# Side chains at the interface of a minibinder and a PilT domain protein

Our target is a PilT domain protein from Nitrospirota.

Target sequence: MLFVFVDTSALVAFFDKSDNHHLEAIAKMKVIKQQKIKLLMSDYIFDETVTMVLAKVGHKIAVEVGESILNQHIIKIVSLSDAIKRRAWEYFKRHNDKIYSFTDCTSFVLMEEKGISYYFSFDDDFKRAGFIDIYRRYL

Starting minibinder: EEKSESEKDLAARAKALMKEIEKLIKKLKEAMKKNGGEGSKEVKKLIKELKNLIIVLMFIIFLLNWDKN

Backbone model:
């Protein structure tokens, strides 16, 4: 079964109609559904997504988004272990010449640990870290 | 196949969301009548709220229909 890592930028783009990537996020979600691809995120991505939807869209929508994600089996939410967080911190320290957030580093380490190569994101940092856009696999 | 507890919860949320959208449509119609269809602050707020709820409903429908072609 193929997993694709989904990050905050993709989810926020889906839920914020004013986002420049809104229509692209919807189109990518259609492809993901059509190909029966499962999505994976971390609890850090869940936190960041709900927080950003709160700021950009509003509290009511943030609650609906969070409840929808928590009450389904298509998007797997992984709790980051202490080991993964420590490796992410080391990764963050080593890449001082790049603009990776700590959350990005946790995502990269988790993807490596899970053997996940593909992402659903509008953040260039995933490509820069050596991962593959899901559209490249299916286009 | 048997529905999971999470699928039942998601379907219930979709149903509740549809009811709320219906209520907002009624409010929007009343607000447009009162303001003559002008782009009032109240009408713009209701349209934004409605569009936001429809996007969430679309997401829930994607999840509920994941196993269908």
């Amino acid at each position: 079964m193929l997993f694709v890592f989904v990050d905050t930028s993709a989810l926020v783009a889906f839920f914020d109609k004013s986002d420049n990537h809104h229509l692209e996020a919807i189109a990518k979600m259609k492809v993901i559904k059509q190909q029966k691809i499962k999505l994976l995120m971390s609890d850090y991505i869940f936190d960041e997504t709900v927080t950003m939807v709160l700021a950009k869209v509003g509290h009511k929508i943030a609650v609906e988004v969070g409840e929808s994600i928590l009450n389904q089996h298509i998007i797997k939410i992984v709790s980051l272990s202490d080991a993964i967080k420590r490796r992410a911190w080391e990764y963050f320290k080593r890449h001082n010449d790049k603009i990776y957030s700590f959350t990005d580093c946790t995502s990269f380490v988790l993807m490596e640990e899970k053997g996940i190569s593909y992402y659903f994101s509008f953040d260039d940092d995933f490509k820069r870290a050596g991962f593959i856009d899901i559209y490249r696999r299916y286009l | 196949e048997e529905k999971s507890e999470s699928e039942k919860d998601l379907a219930a949320r979709a149903k509740a969301l549809m009811k709320e959208i219906e209520k907002l449509i009624k409010k929007l119609k009343e607000a447009m009548k009162k303001n003559g269809g002008e782009g009032s602050k109240e009408v713009k707020k209701l349209i934004k709220e409605l569009k936001n709820l429809i996007i969430v409903l679309m997401f829930i429908i994607f999840l509920l229909n994941w196993d269908k072609n």

All the structures and binding changes we discuss are computational predictions, not experimental observations.

## The second helix and the loop beyond it

Our first trial, W66Y, is predicted to be neutral. In the binder's C-terminal loop, tryptophan lies against target M29, I32, K33 and I74. Tyrosine gives up M29 and I32 but hydrogen bonds to the target backbone at K36 and I37. That looks like an even trade, and the parent sequence keeps W66.

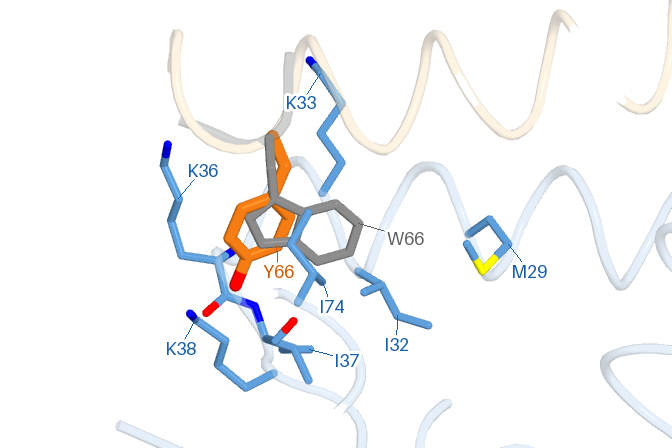
W66Y near target M29, I32, K36 and I37, with the old side chain gray, the new one orange and target residues blue. In every panel, a dashed line is a polar contact in that particular model; some don't hold up in repeat predictions, and the text doesn't count them.

Next, K48N outperforms the parent sequence in silico. The lysine, on the binder's second helix, has no steady partner, whereas asparagine hydrogen bonds to target K17. A neutral polar group plausibly suits that positively charged neighbor better than another lysine does. We carry N48 forward.

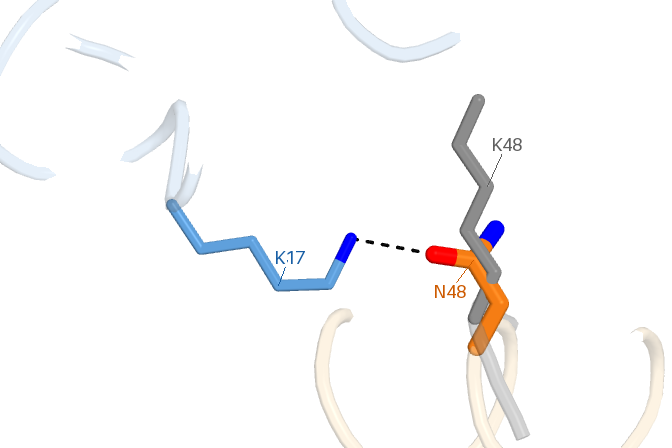
K48N beside target K17.

D9I+F62W is predicted to be strongly beneficial. On the first helix, isoleucine settles against target N71, which aspartate only grazes. On the second, tryptophan leaves target F14, keeps M29 and K33, and reaches I32, L39, I74 and I75. Its ring NH also donates a hydrogen bond to the backbone of target M29, something phenylalanine cannot do. We cannot divide the credit here, and both replacements join the parent sequence.

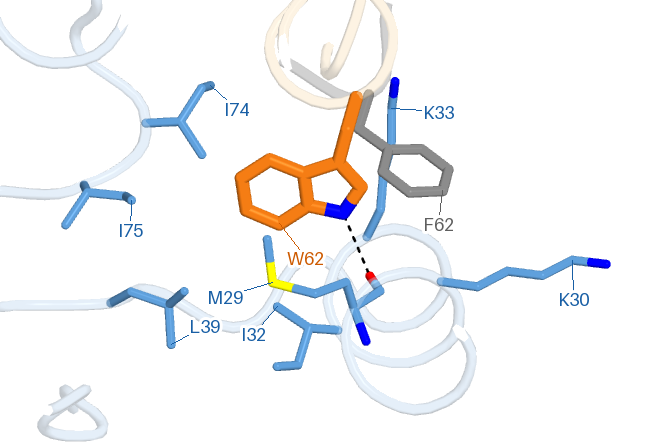
F62W among target M29, I32, K33, L39, I74 and I75.

## The inward faces of both helices

By the score, L17H+L63H is far inferior. In the parent sequence, binder L17 rests on target E64, and binder L63 on target S68, Q72 and I74. Polar histidine rings may fit these leucine sites poorly, but the variant cannot be placed reliably on the target, so we have no new contacts to inspect.

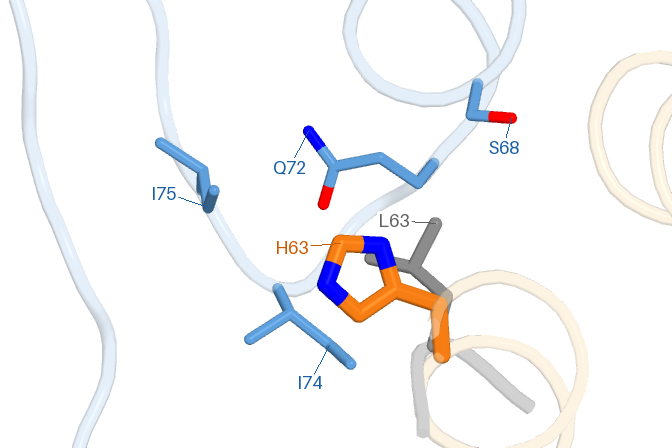
L63H with target S68, Q72, I74 and I75.

I9V+L53E underperforms in silico. Valine still meets target N71. Binder L53 leans on target K60, so you might expect glutamate to form a salt bridge, yet it only brushes K60 and I61. Binder W62 also loses target L39. Looser packing may be the cost, though neither replacement is tested alone.

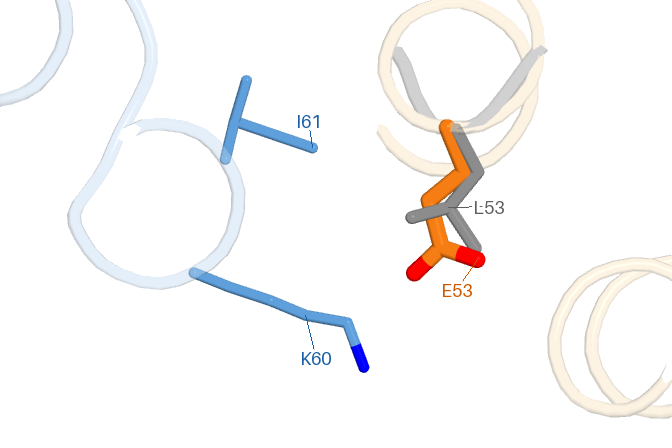
L53E beside target K60 and I61.

I55L+F59N is predicted to be strongly deleterious, and no dependable arrangement of the complex emerges. Binder I55 and F59 normally share target F14 and F15, with F59 extending to target M29, S68 and I69. A small polar amide would probably leave that largely hydrophobic site underfilled, although the altered branching at position 55 may contribute.

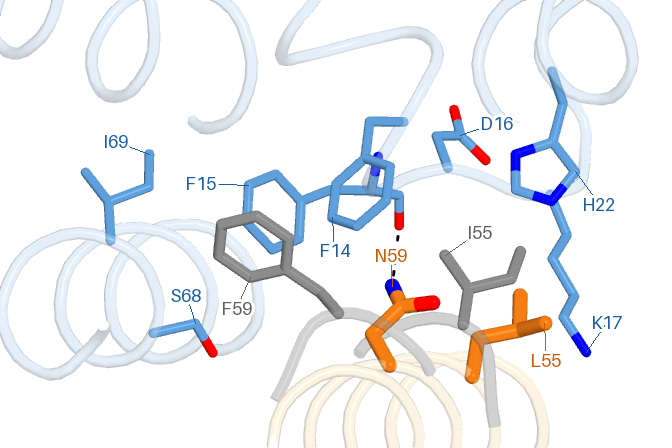
I55L+F59N with target F14, F15, K17, H22, S68 and I69.

## The K17 patch, the loop and the first helix

K51D+W66Y is superior by the score. At binder position 51, aspartate turns a like-charge pairing with target K17 into a salt bridge. In the loop, tyrosine keeps tryptophan's packing partners and hydrogen bonds to the target backbone at I32 and I37. W66Y alone was neutral, but that was before its neighbor W62 arrived, so either replacement could matter. Both go forward.

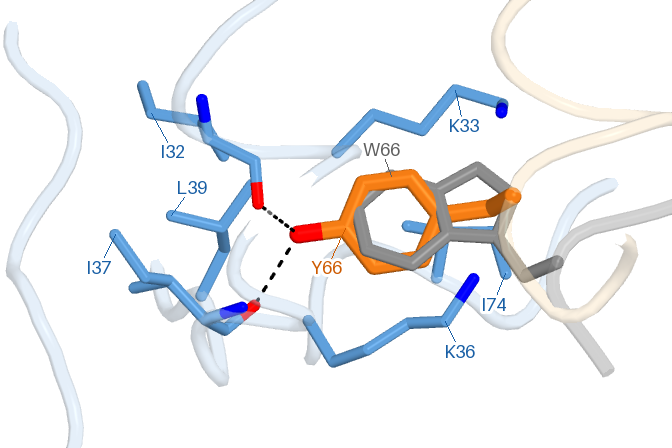
W66Y among target I32, K33, K36, I37 and I74.

With E20D+I55Q, the design underperforms in silico. The shorter acid preserves the salt bridge to target K60. Glutamine, however, holds only target H22, where isoleucine also covers F14, F15 and K17, and binder N48 loses its hydrogen bond. The lost hydrophobic packing seems the likelier cause.

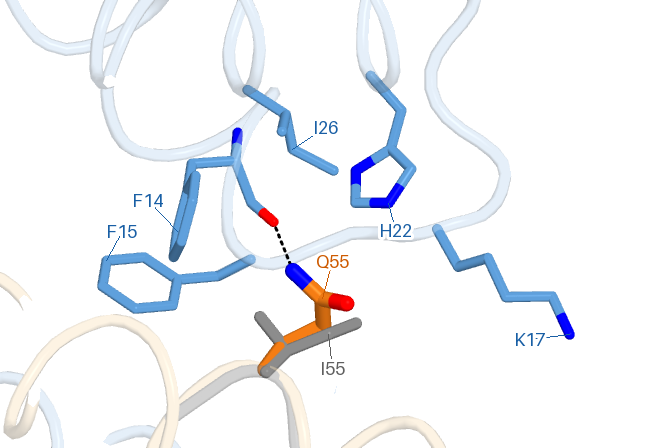
I55Q near target F14, F15, K17 and H22.

S6Q comes out level by the score. On the binder's first helix, serine touches target N71 and hydrogen bonds to H73, while glutamine lies against N71 and Q72. The added packing may offset the missing bond, and S6 stays.

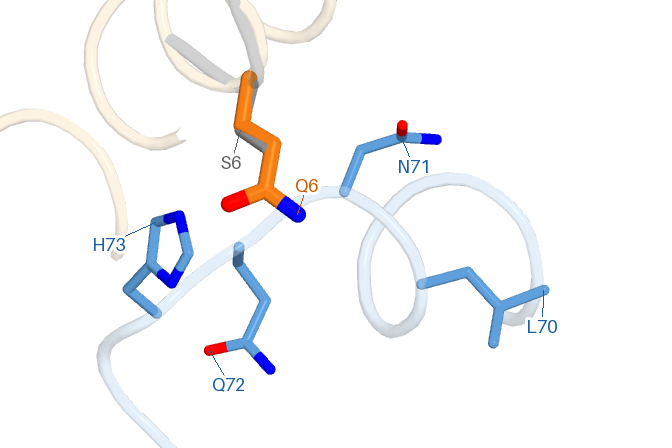
S6Q alongside target N71, Q72 and H73.

## The hydrophobic middle of the second helix

N52G+I55Q is predicted to be deleterious. Binder N52 sits against target V57 and I61, which glycine scarcely reaches, and glycine also tends to destabilize helices. Glutamine now hydrogen bonds to the backbone of target F14 but no longer packs against F14 or K17. Both pairs containing I55Q fall behind, which suggests, without proving, a preference for isoleucine.

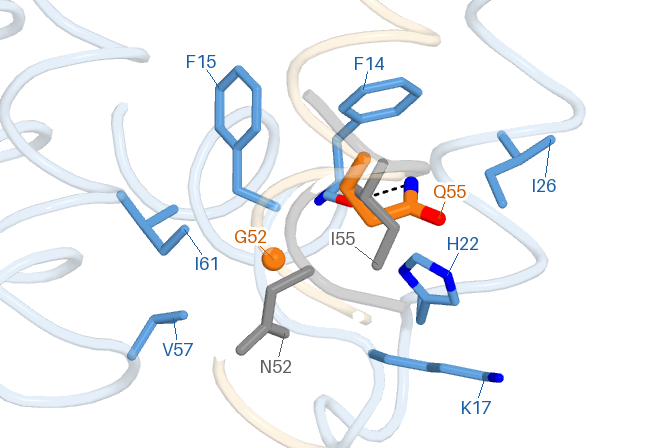
N52G+I55Q with target F14, F15, H22, V57 and I61.

L63V is inferior by the score. Leucine spans target S68, Q72 and I74, while valine reaches only Q72. This single replacement suggests that being hydrophobic is not enough here: valine is shorter, and its branching next to the backbone suits a helix less well.

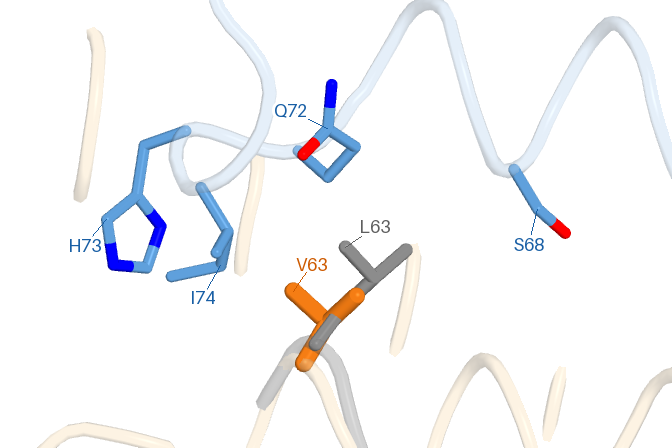
L63V facing target S68, Q72 and I74.

F59Y underperforms by a wide margin in silico. Both rings touch target F14, F15, M29, S68 and I69, so their contacts do not explain the drop. Perhaps the added hydroxyl is crowded, or buried without a hydrogen-bond partner. Elsewhere, binder N48 loses target K17 and binder W62 loses target L39, which may reflect a shifted helix.

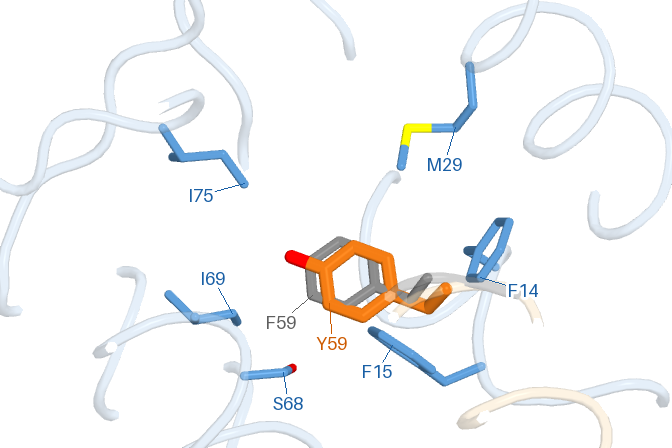
F59Y among target F14, F15, M29, S68 and I69.

## The chain ends and the target's lysines

E2Q is predicted to be neutral. Glutamate near the binder's N-terminus touches target H73, and glutamine finds no lasting partner. That contact appears dispensable, and the parent sequence is unchanged.

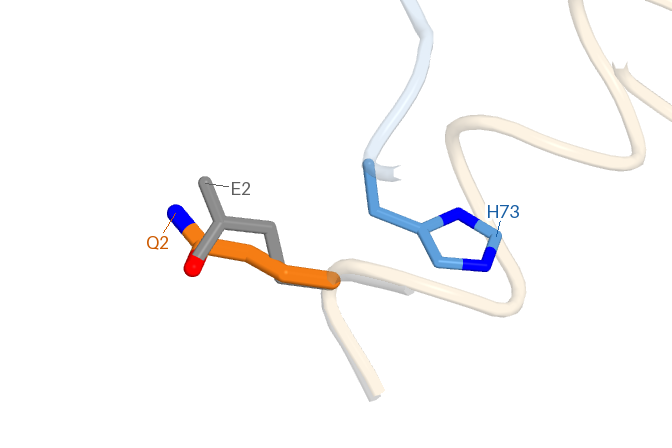
E2Q near target H73.

K3I+D51T matches the parent sequence in silico and is not adopted. Binder position 3 lets go of target H73, while threonine stays against target K17 without a salt bridge. Unless the replacements compensate for each other, that bridge matters less than you might suppose.

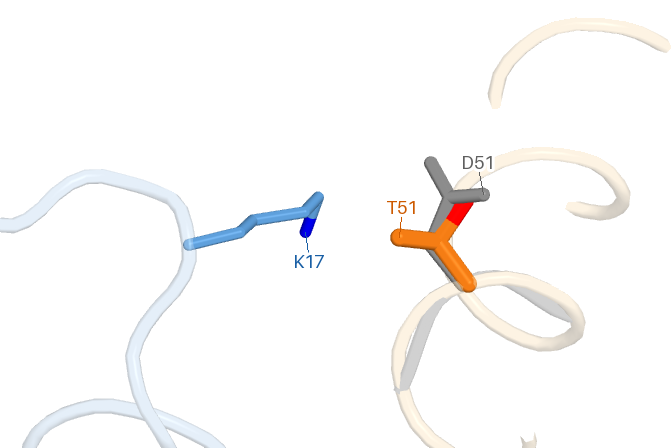
D51T beside target K17.

By the score, K3P+K68L is inferior. Binder K3 touches target H73, and binder K68 makes a backbone hydrogen bond with target K36; neither new residue keeps a steady contact. Binder Y66 also loses its backbone bond to K36. Because losing the H73 contact was tolerated before, we may suspect the loosened loop, or proline's constraint on the first helix.

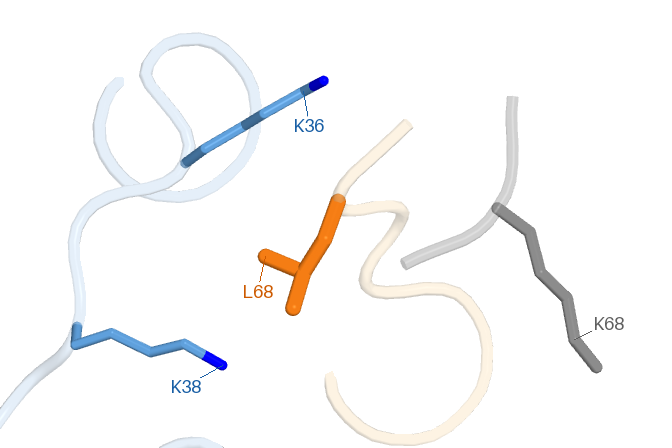
K68L near target K36 and K38, with the old binder laid onto the new pose.

For E20D+D51E, the predicted effect is neutral, so the parent sequence stands. One acid shortens and the other lengthens, yet their salt bridges to target K60 and K17 both survive. This tolerance of D20 strengthens the case against I55Q in their earlier pairing.

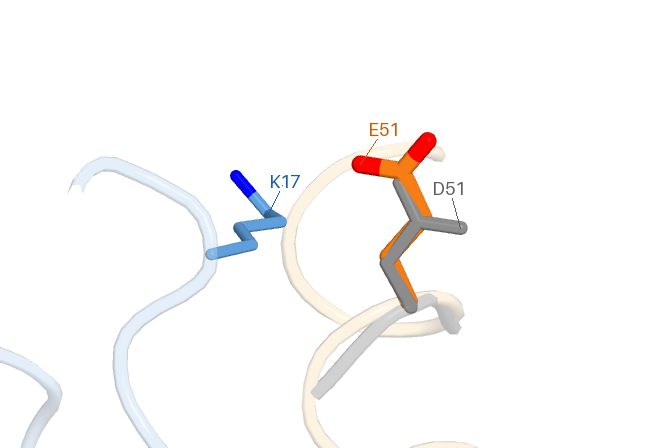
D51E beside target K17.

D51I+W62F is predicted to be deleterious. Isoleucine touches target K17 without the salt bridge, much as the tolerated threonine did. Phenylalanine merely skims target K33, giving up tryptophan's hydrogen bond and its packing against target M29, L39 and I74. Position 62 is therefore the likelier culprit, though the pair does not isolate it.

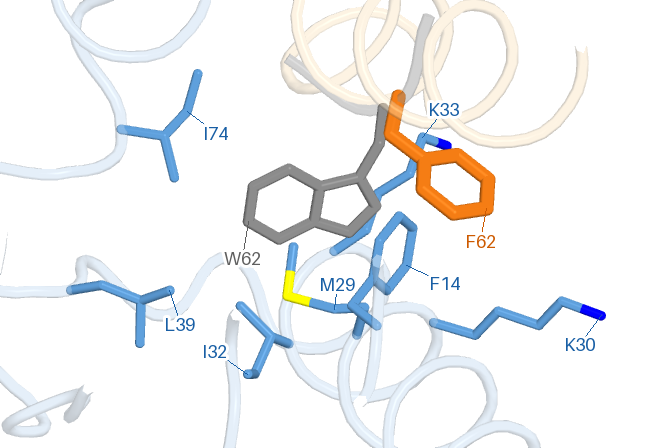
W62F among target M29, K33, L39 and I74.

## The whole interface

The best design carries D9I+K48N+K51D+F62W+W66Y. It far outperforms the start in silico, and its interface is predicted with confidence.

Final sequence: EEKSESEKILAARAKALMKEIEKLIKKLKEAMKKNGGEGSKEVKKLINELDNLIIVLMFIIWLLNYDKN

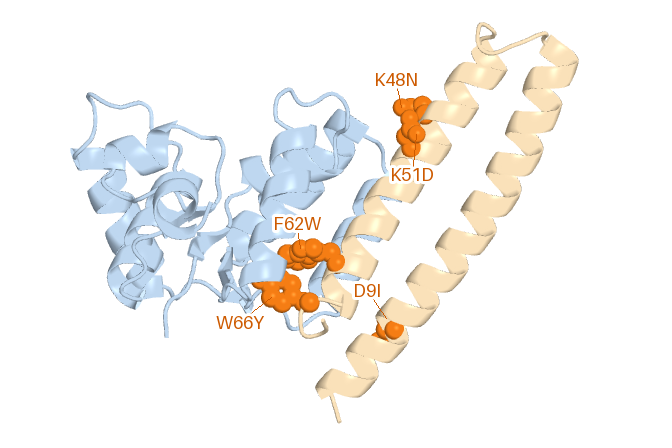
The final complex, with the target pale blue, the binder pale orange and side chains that differ from the start as orange spheres.

So what does this target want? The predictions favor a hydrophobic face on the binder's second helix: isoleucine at 55 and phenylalanine at 59 over target F14 and F15, tryptophan at 62 bonding to the backbone of target M29, and leucine at 63 reaching target I74.

Around that face, they favor asparagine at 48 for target K17. The best design also has isoleucine at 9 against target N71, tyrosine at 66 bonding to the target backbone, and acids at 20 and 51 facing target lysines, although their individual contributions are less certain. Either acid appears to serve, and threonine seems acceptable at 51.

The predictions argue against making the hydrophobic face more polar, even by one hydroxyl at 59, and against shortening its side chains. More tentatively, they discourage replacements that strain a helix or loosen the binder's loop from target K36.